Biochemist: This site on a Planctomycetaceae bacterium peptidyl-prolyl cis-trans isomerase mixes greasy aromatic rings with charges and backbone groups. How can a nanobody cover the rings without stranding the polar atoms?

The target: MDADAPKEFSTTASGLQYRILRKSDQIKPTAAGIVVVHYRGRLSDGTVFVNSYEGGKPQQVALGKTIQGWQEGLQLIGRGGLIDLKIPPELAYGEAGFVDFSIPPNAVLRYRIELIDVR

The starting nanobody: QVQLVESGGGLVQAGGSLRLSCAASGNLDDVIAMGWYRQTPGSQRELVATIAISGGIGAGNTNYVDSVKGRFTISGDNAKNTVYLQMSSLKPEDTAVYYCNLVQRVGNSYTTERYWGQGTQVTVSS

This is the structural model for those sequences.
Amino acid sequence: MDADAPKEFSTTASGLQYRILRKSDQIKPTAAGIVVVHYRGRLSDGTVFVNSYEGGKPQQVALGKTIQGWQEGLQLIGRGGLIDLKIPPELAYGEAGFVDFSIPPNAVLRYRIELIDVR
Amino acid sequence: QVQLVESGGGLVQAGGSLRLSCAASGNLDDVIAMGWYRQTPGSQRELVATIAISGGIGAGNTNYVDSVKGRFTISGDNAKNTVYLQMSSLKPEDTAVYYCNLVQRVGNSYTTERYWGQGTQVTVSS
Repeated sequence: MDADAPKEFSTTASGLQYRILRKSDQIKPTAAGIVVVHYRGRLSDGTVFVNSYEGGKPQQVALGKTIQGWQEGLQLIGRGGLIDLKIPPELAYGEAGFVDFSIPPNAVLRYRIELIDVR
Repeated sequence: QVQLVESGGGLVQAGGSLRLSCAASGNLDDVIAMGWYRQTPGSQRELVATIAISGGIGAGNTNYVDSVKGRFTISGDNAKNTVYLQMSSLKPEDTAVYYCNLVQRVGNSYTTERYWGQGTQVTVSS
């Protein structure tokens, strides 16, 4: 995390909230690209619903097949960056939620995502 | 349109094992999860196991209903567009019709559609 990382979230036109914890001037992913990431996801009550660090292994992900908040958010940082996202339900799983993974209706998802590589 | 073809059900004694298979075909763009639900007469379908294909959950992550944890394992074969449910240490309360399920995102929206197989009967005798 950079010493001068912002304490406050910024909001994009889509409503995505973010703060860049570690800047990078290296290559940024594109919507059609593949990324290698570590991440931790939380519900608004603090419950962790996913954590790639528990397996110790970063994950390769086709960015275009992720929720819209990931697609937009990861394009804000370059390889080696670290970003916090607060993703409104319209950019995640919406009014329906995703019961299969215990994501309730209208959930705001909080992620910390480390962009390990851009392929 | 998506089609799901299930197999592997049957009659088994308590303590036994079965392996269910579900092959998916058709338009498989933007599939976010596949899984298994089960239903007994007079009840709603309940989630048994699911595996993430894409999205913010992470491909390969699984979730199980508590009653099957440690006994059932869901896995996938991406080359065959197939998911499996390995069922071990079967109990009479596992008796149900098991339905394959696929969840697909519509475009880049948060709207999803669910597709279901025809169901396969699993009967566990005591």

Structural biologist: Its loops must match both shape and hydrogen bonding. All structures and outcomes here are computed, not measured. Numbering runs sequentially along each chain, without an antibody scheme.

Biochemist: The first step changes the binder's I to Y at position 57 in CDR2, and Y to I at 110 in CDR3.

Structural biologist: The pair ranks far worse. I57 originally lies against target F49, V50, F98 and F101, and Y110 against target E90, Y93 and G94. The variant has no reliable pose, so crowding by tyrosine at 57 is only a guess.

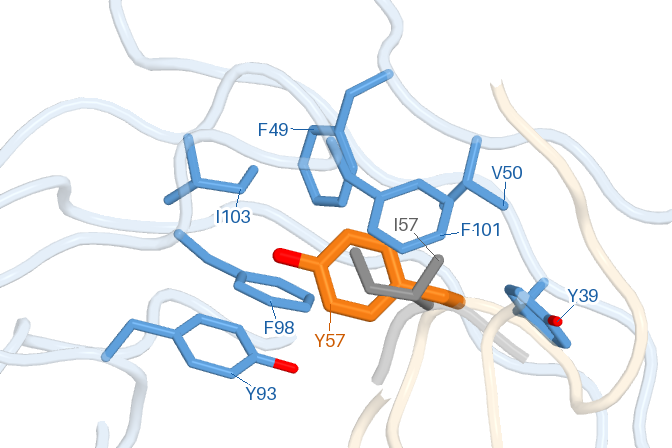
I to Y at 57 near target F49, F98 and F101, with old side chains gray, new ones orange and target residues blue. Throughout, dashed lines are the polar contacts of just the one model drawn; only those that persist from model to model count as bonds in the text.

Biochemist: What about G to A at 55 in CDR2, with Y to V at 110?

Structural biologist: The modelled interaction gets much stronger, and both carry forward. Position 55 trades a backbone hydrogen bond with target K65 for packing on V61. V110 keeps target E90 and G94 but leaves Y93. Binder G56 and G58 gain backbone bonds to target Y39, suggesting CDR2 resettles. Neither change can claim sole credit.

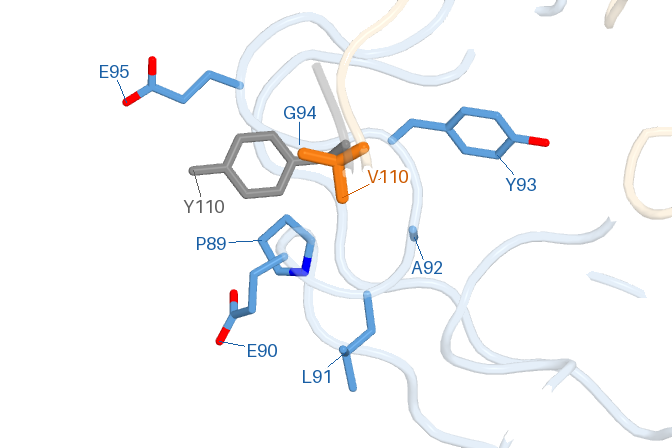
Y to V at 110 beside target E90, Y93 and G94.

Biochemist: Next, I to L at 32 in CDR1, and N to Y at 101 in CDR3?

Structural biologist: This ranks better and becomes the best design so far. Leucine, like isoleucine, rests on target F98. Binder N101 only grazes target D100, whereas tyrosine packs and hydrogen-bonds there. Its reach plausibly helps, though the changes come together.

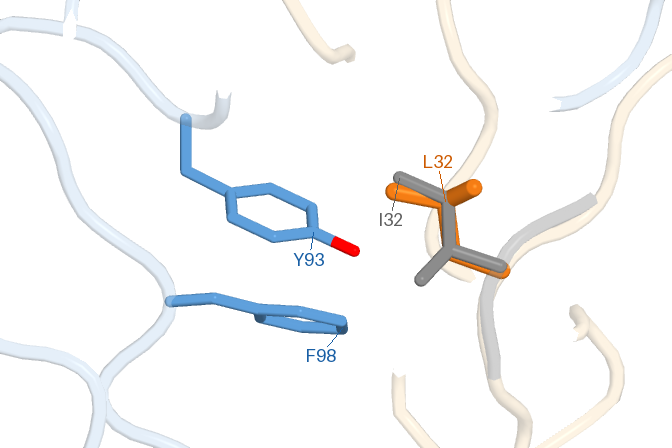
I to L at 32 near target Y93 and F98.

Biochemist: And N to K at 108 in CDR3, alone?

Structural biologist: The calculation disfavors it. Asparagine hydrogen-bonds to target Q71 and, through its backbone, Q68. Lysine loses both bonds and merely brushes Q68, so a short amide seems to suit these helix glutamines better.

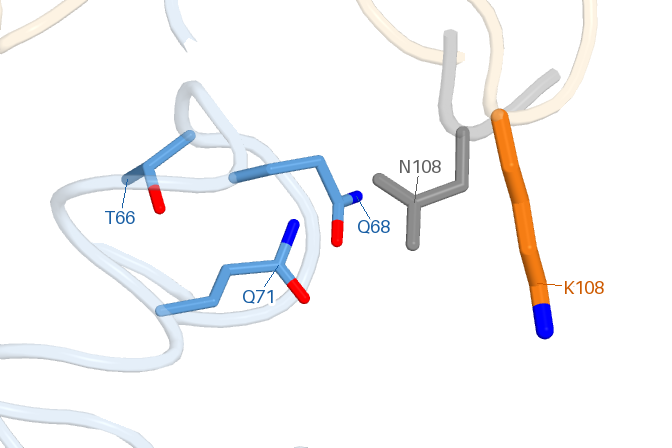
N to K at 108 near target Q68 and Q71.

Biochemist: G to D at 56 in CDR2?

Structural biologist: The modelled interaction gets stronger, making this the best design so far. Glycine offers only backbone bonds, to target Y39 and Y111. Aspartate keeps the Y111 bond, packs on target I67 and W70, and hydrogen-bonds to Y93 and the I67 backbone. Those donors probably offset the cost of tucking in a carboxylate.

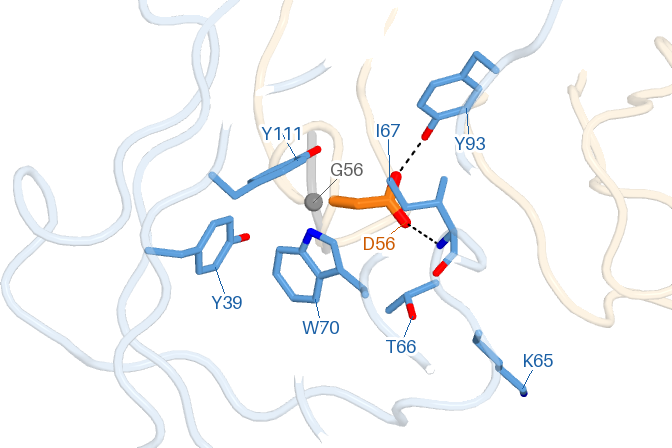
G to D at 56 among target I67, W70, Y93 and Y111.

Biochemist: Still in CDR2, T to I at 50 and A to L at 52?

Structural biologist: That ranks far worse. Both original residues sit against target F101. I50 scarcely reaches it, and although L52 touches target F98 and F101, binder A33 and I57 lose F101. Extra bulk may displace neighbors around that ring.

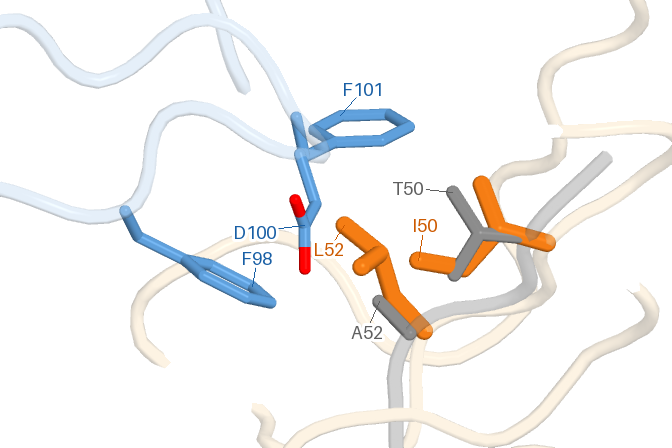
T to I at 50 and A to L at 52 near target F98, D100 and F101.

Biochemist: In CDR3, R to G at 105 and V to E at 110?

Structural biologist: The modelled interaction becomes much weaker. R105 packs on target T66 and I67, and V110 on E90 and G94; neither replacement holds a lasting contact. Glycine has no side chain to pack, and target E90 may repel glutamate.

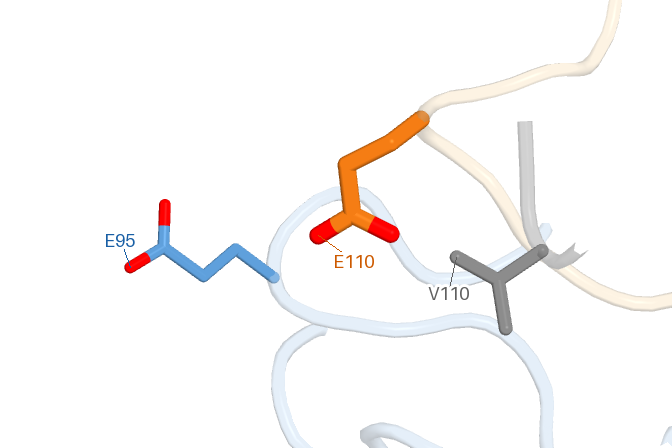
V to E at 110 near target E95, with the old binder laid onto the new pose.

Biochemist: How does CDR2 take S to Y at 54 with D to N at 56?

Structural biologist: It ranks worse. Serine hardly meets the target, while Y54 packs on target Y93 and F98 and hydrogen-bonds to Y93. N56 keeps most of aspartate's contacts but loses its Y93 bond. That bond may be better supplied by the carboxylate.

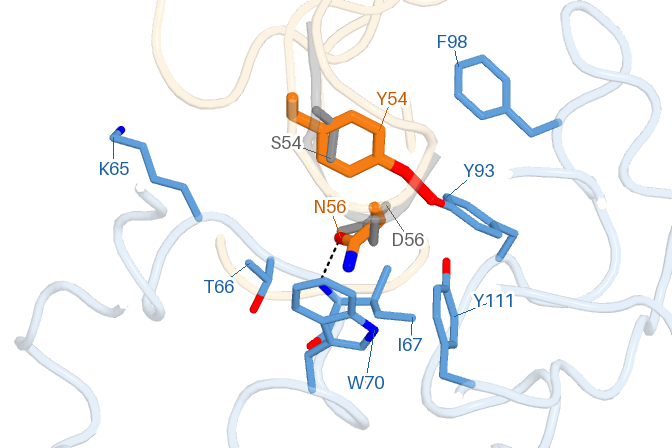
S to Y at 54 and D to N at 56 near target I67, Y93 and F98.

Biochemist: A to D at 33 in CDR1, with Y to H at 101?

Structural biologist: The calculation strongly disfavors them. Binder A33 touches target F101, and binder Y101 bonds to target D100. No dependable pose emerges, but an acid beside that ring and another acid could be costly.

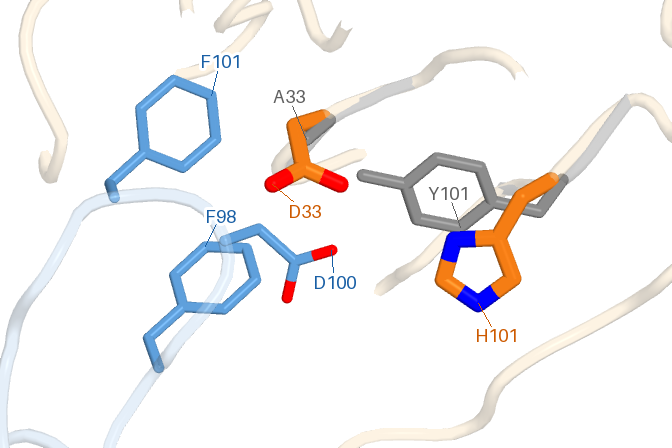
A to D at 33 and Y to H at 101 near target D100 and F101, with the variant laid onto the earlier pose.

Biochemist: L to Y at 32, together with N to K at 108?

Structural biologist: This step ranks worse. Tyrosine adds target Y93 to leucine's F98 contact, but K108 gives up the glutamine bonds, and binder D29 loses its salt bridge with target K65. Lysine alone is already disfavored, leaving tyrosine's effect unclear.

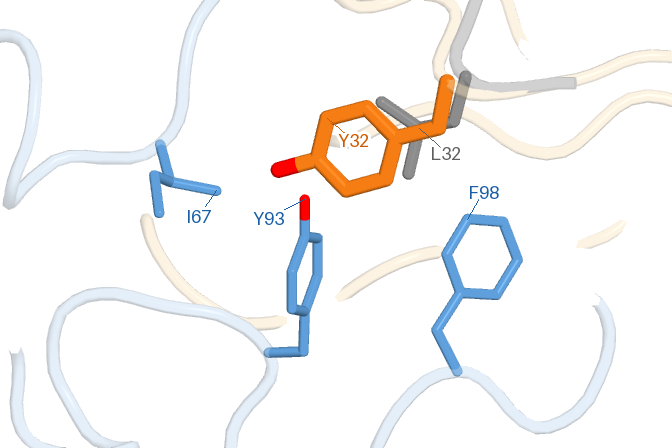
L to Y at 32 near target Y93 and F98.

Biochemist: Suppose CDR2 takes I to Y at 51 and D to Y at 56.

Structural biologist: The predicted interaction gets far weaker. Either residue at 51 only skims target F101. Y56 still packs on target I67 and W70 but lacks aspartate's bonds to Y93 and the I67 backbone, suggesting that filling this space is insufficient.

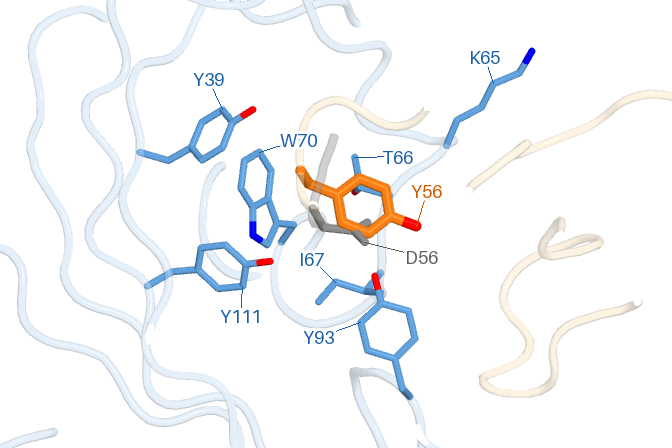
D to Y at 56 among target I67, W70 and Y93.

Biochemist: D to Q at 30 in CDR1, and T to K at 50?

Structural biologist: They rank much worse. Position 30 stays against target K65. K50 retains target F101 and adds a bond to the D100 backbone, but binder framework residues Y37 and N63 lose their D100 bonds. Lysine may disrupt an existing network.

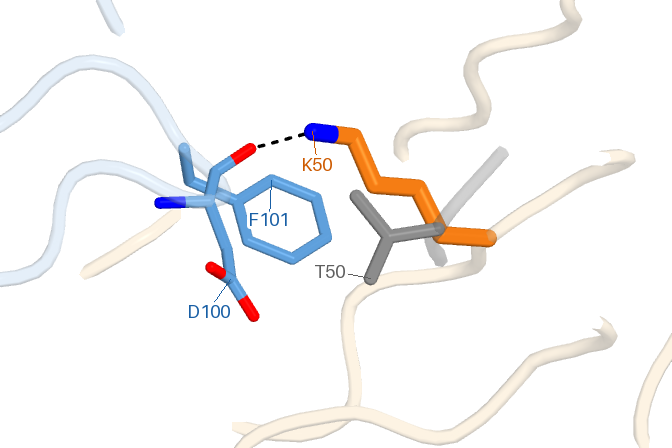
T to K at 50 beside target D100 and F101.

Biochemist: A to P at 55 and V to P at 110?

Structural biologist: The ranking is essentially unchanged, so the best design so far stays. P55 keeps alanine's packing on target V61 and backbone bond to Y39. P110 keeps target E90 and G94, adding Y93. Both spots apparently tolerate a compact, rigid residue.

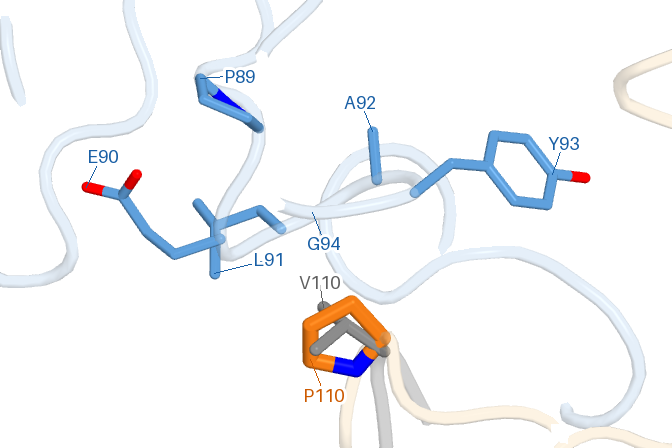
V to P at 110 beside target E90, Y93 and G94.

Biochemist: L to F at 32, with R to K at 105?

Structural biologist: These are heavily disfavored by the calculation. F32 reaches target Y93 as well as F98, but binder D29 and D30 lose target K65. K105 keeps arginine's charge without its packing on target T66 and I67, so charge alone may not suffice.

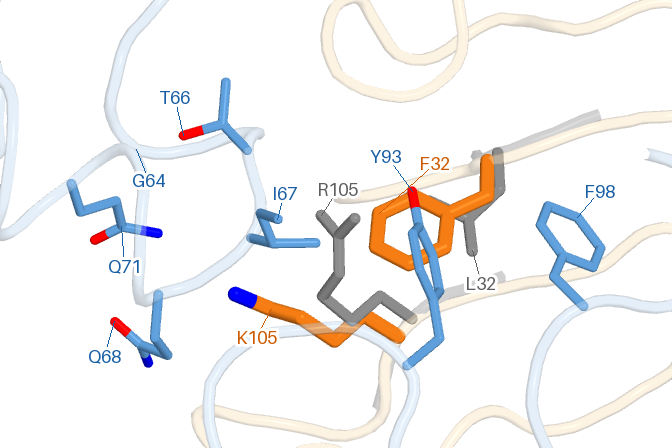
L to F at 32 and R to K at 105 near target T66, I67, Y93 and F98.

Biochemist: D to A at 56, plus N to K at 108?

Structural biologist: The modelled interaction weakens. Alanine retains packing on target I67 and W70 but cannot make aspartate's side-chain bonds. K108 leans on target Q68 without asparagine's bonds. Since lysine is disfavored alone, alanine's share is uncertain.

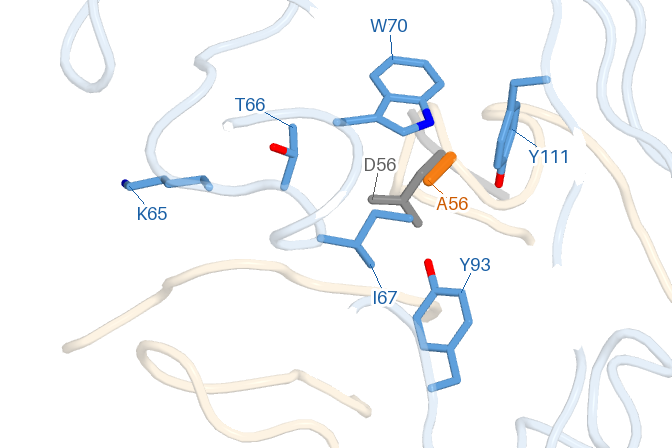
D to A at 56 near target I67, W70 and Y93.

Biochemist: A to W at 52, and N to F at 108?

Structural biologist: The result ranks far worse, with no trustworthy pose. Tryptophan may not fit where alanine meets target F101, and phenylalanine cannot replace asparagine's side-chain bond to target Q71.

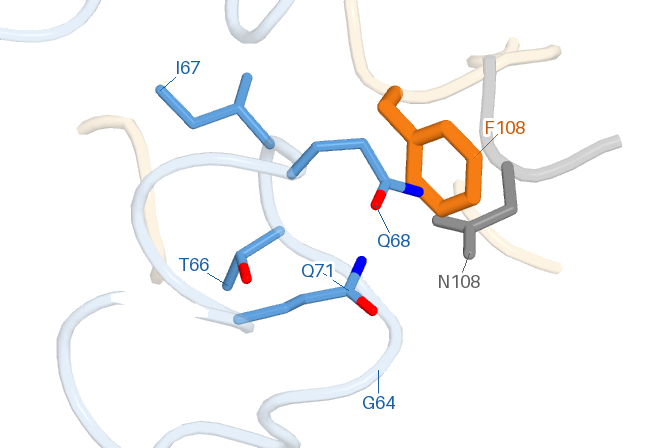
N to F at 108 near target Q68 and Q71, with the variant laid onto the earlier pose.

Biochemist: Which design comes out best overall?

Structural biologist: The one carrying L32, A55, D56, Y101 and V110. It ranks far better than the start, with a confidently predicted interface.

Its sequence: QVQLVESGGGLVQAGGSLRLSCAASGNLDDVLAMGWYRQTPGSQRELVATIAISADIGAGNTNYVDSVKGRFTISGDNAKNTVYLQMSSLKPEDTAVYYCYLVQRVGNSVTTERYWGQGTQVTVSS

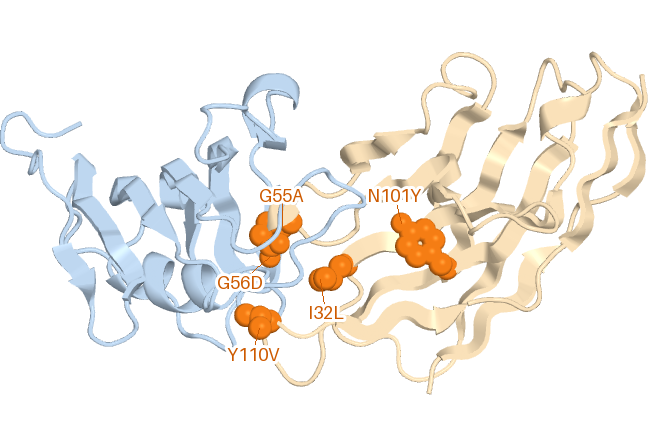
The whole final complex, with the target pale blue, the binder pale orange and side chains that differ from the start as orange spheres.

Biochemist: So what does this target want from a binder?

Structural biologist: The predictions favor aliphatic or small residues around target F98 and F101: binder L32, A33, T50, A52, I57 and V103. Target D100 is served by hydrogen bonds from binder Y37, N63 and Y101 and a salt bridge from R114. The best-supported preferences, from single changes, are aspartate over glycine at 56, bonding to target Y93 and the I67 backbone, and asparagine over lysine at 108, facing target Q68 and Q71.

Paired changes more tentatively favor compact nonpolar residues at 55 and 110 and arginine at 105. They argue against bulk at 50, 52 and 56, aromatics at 32, and acids at 33 and 110.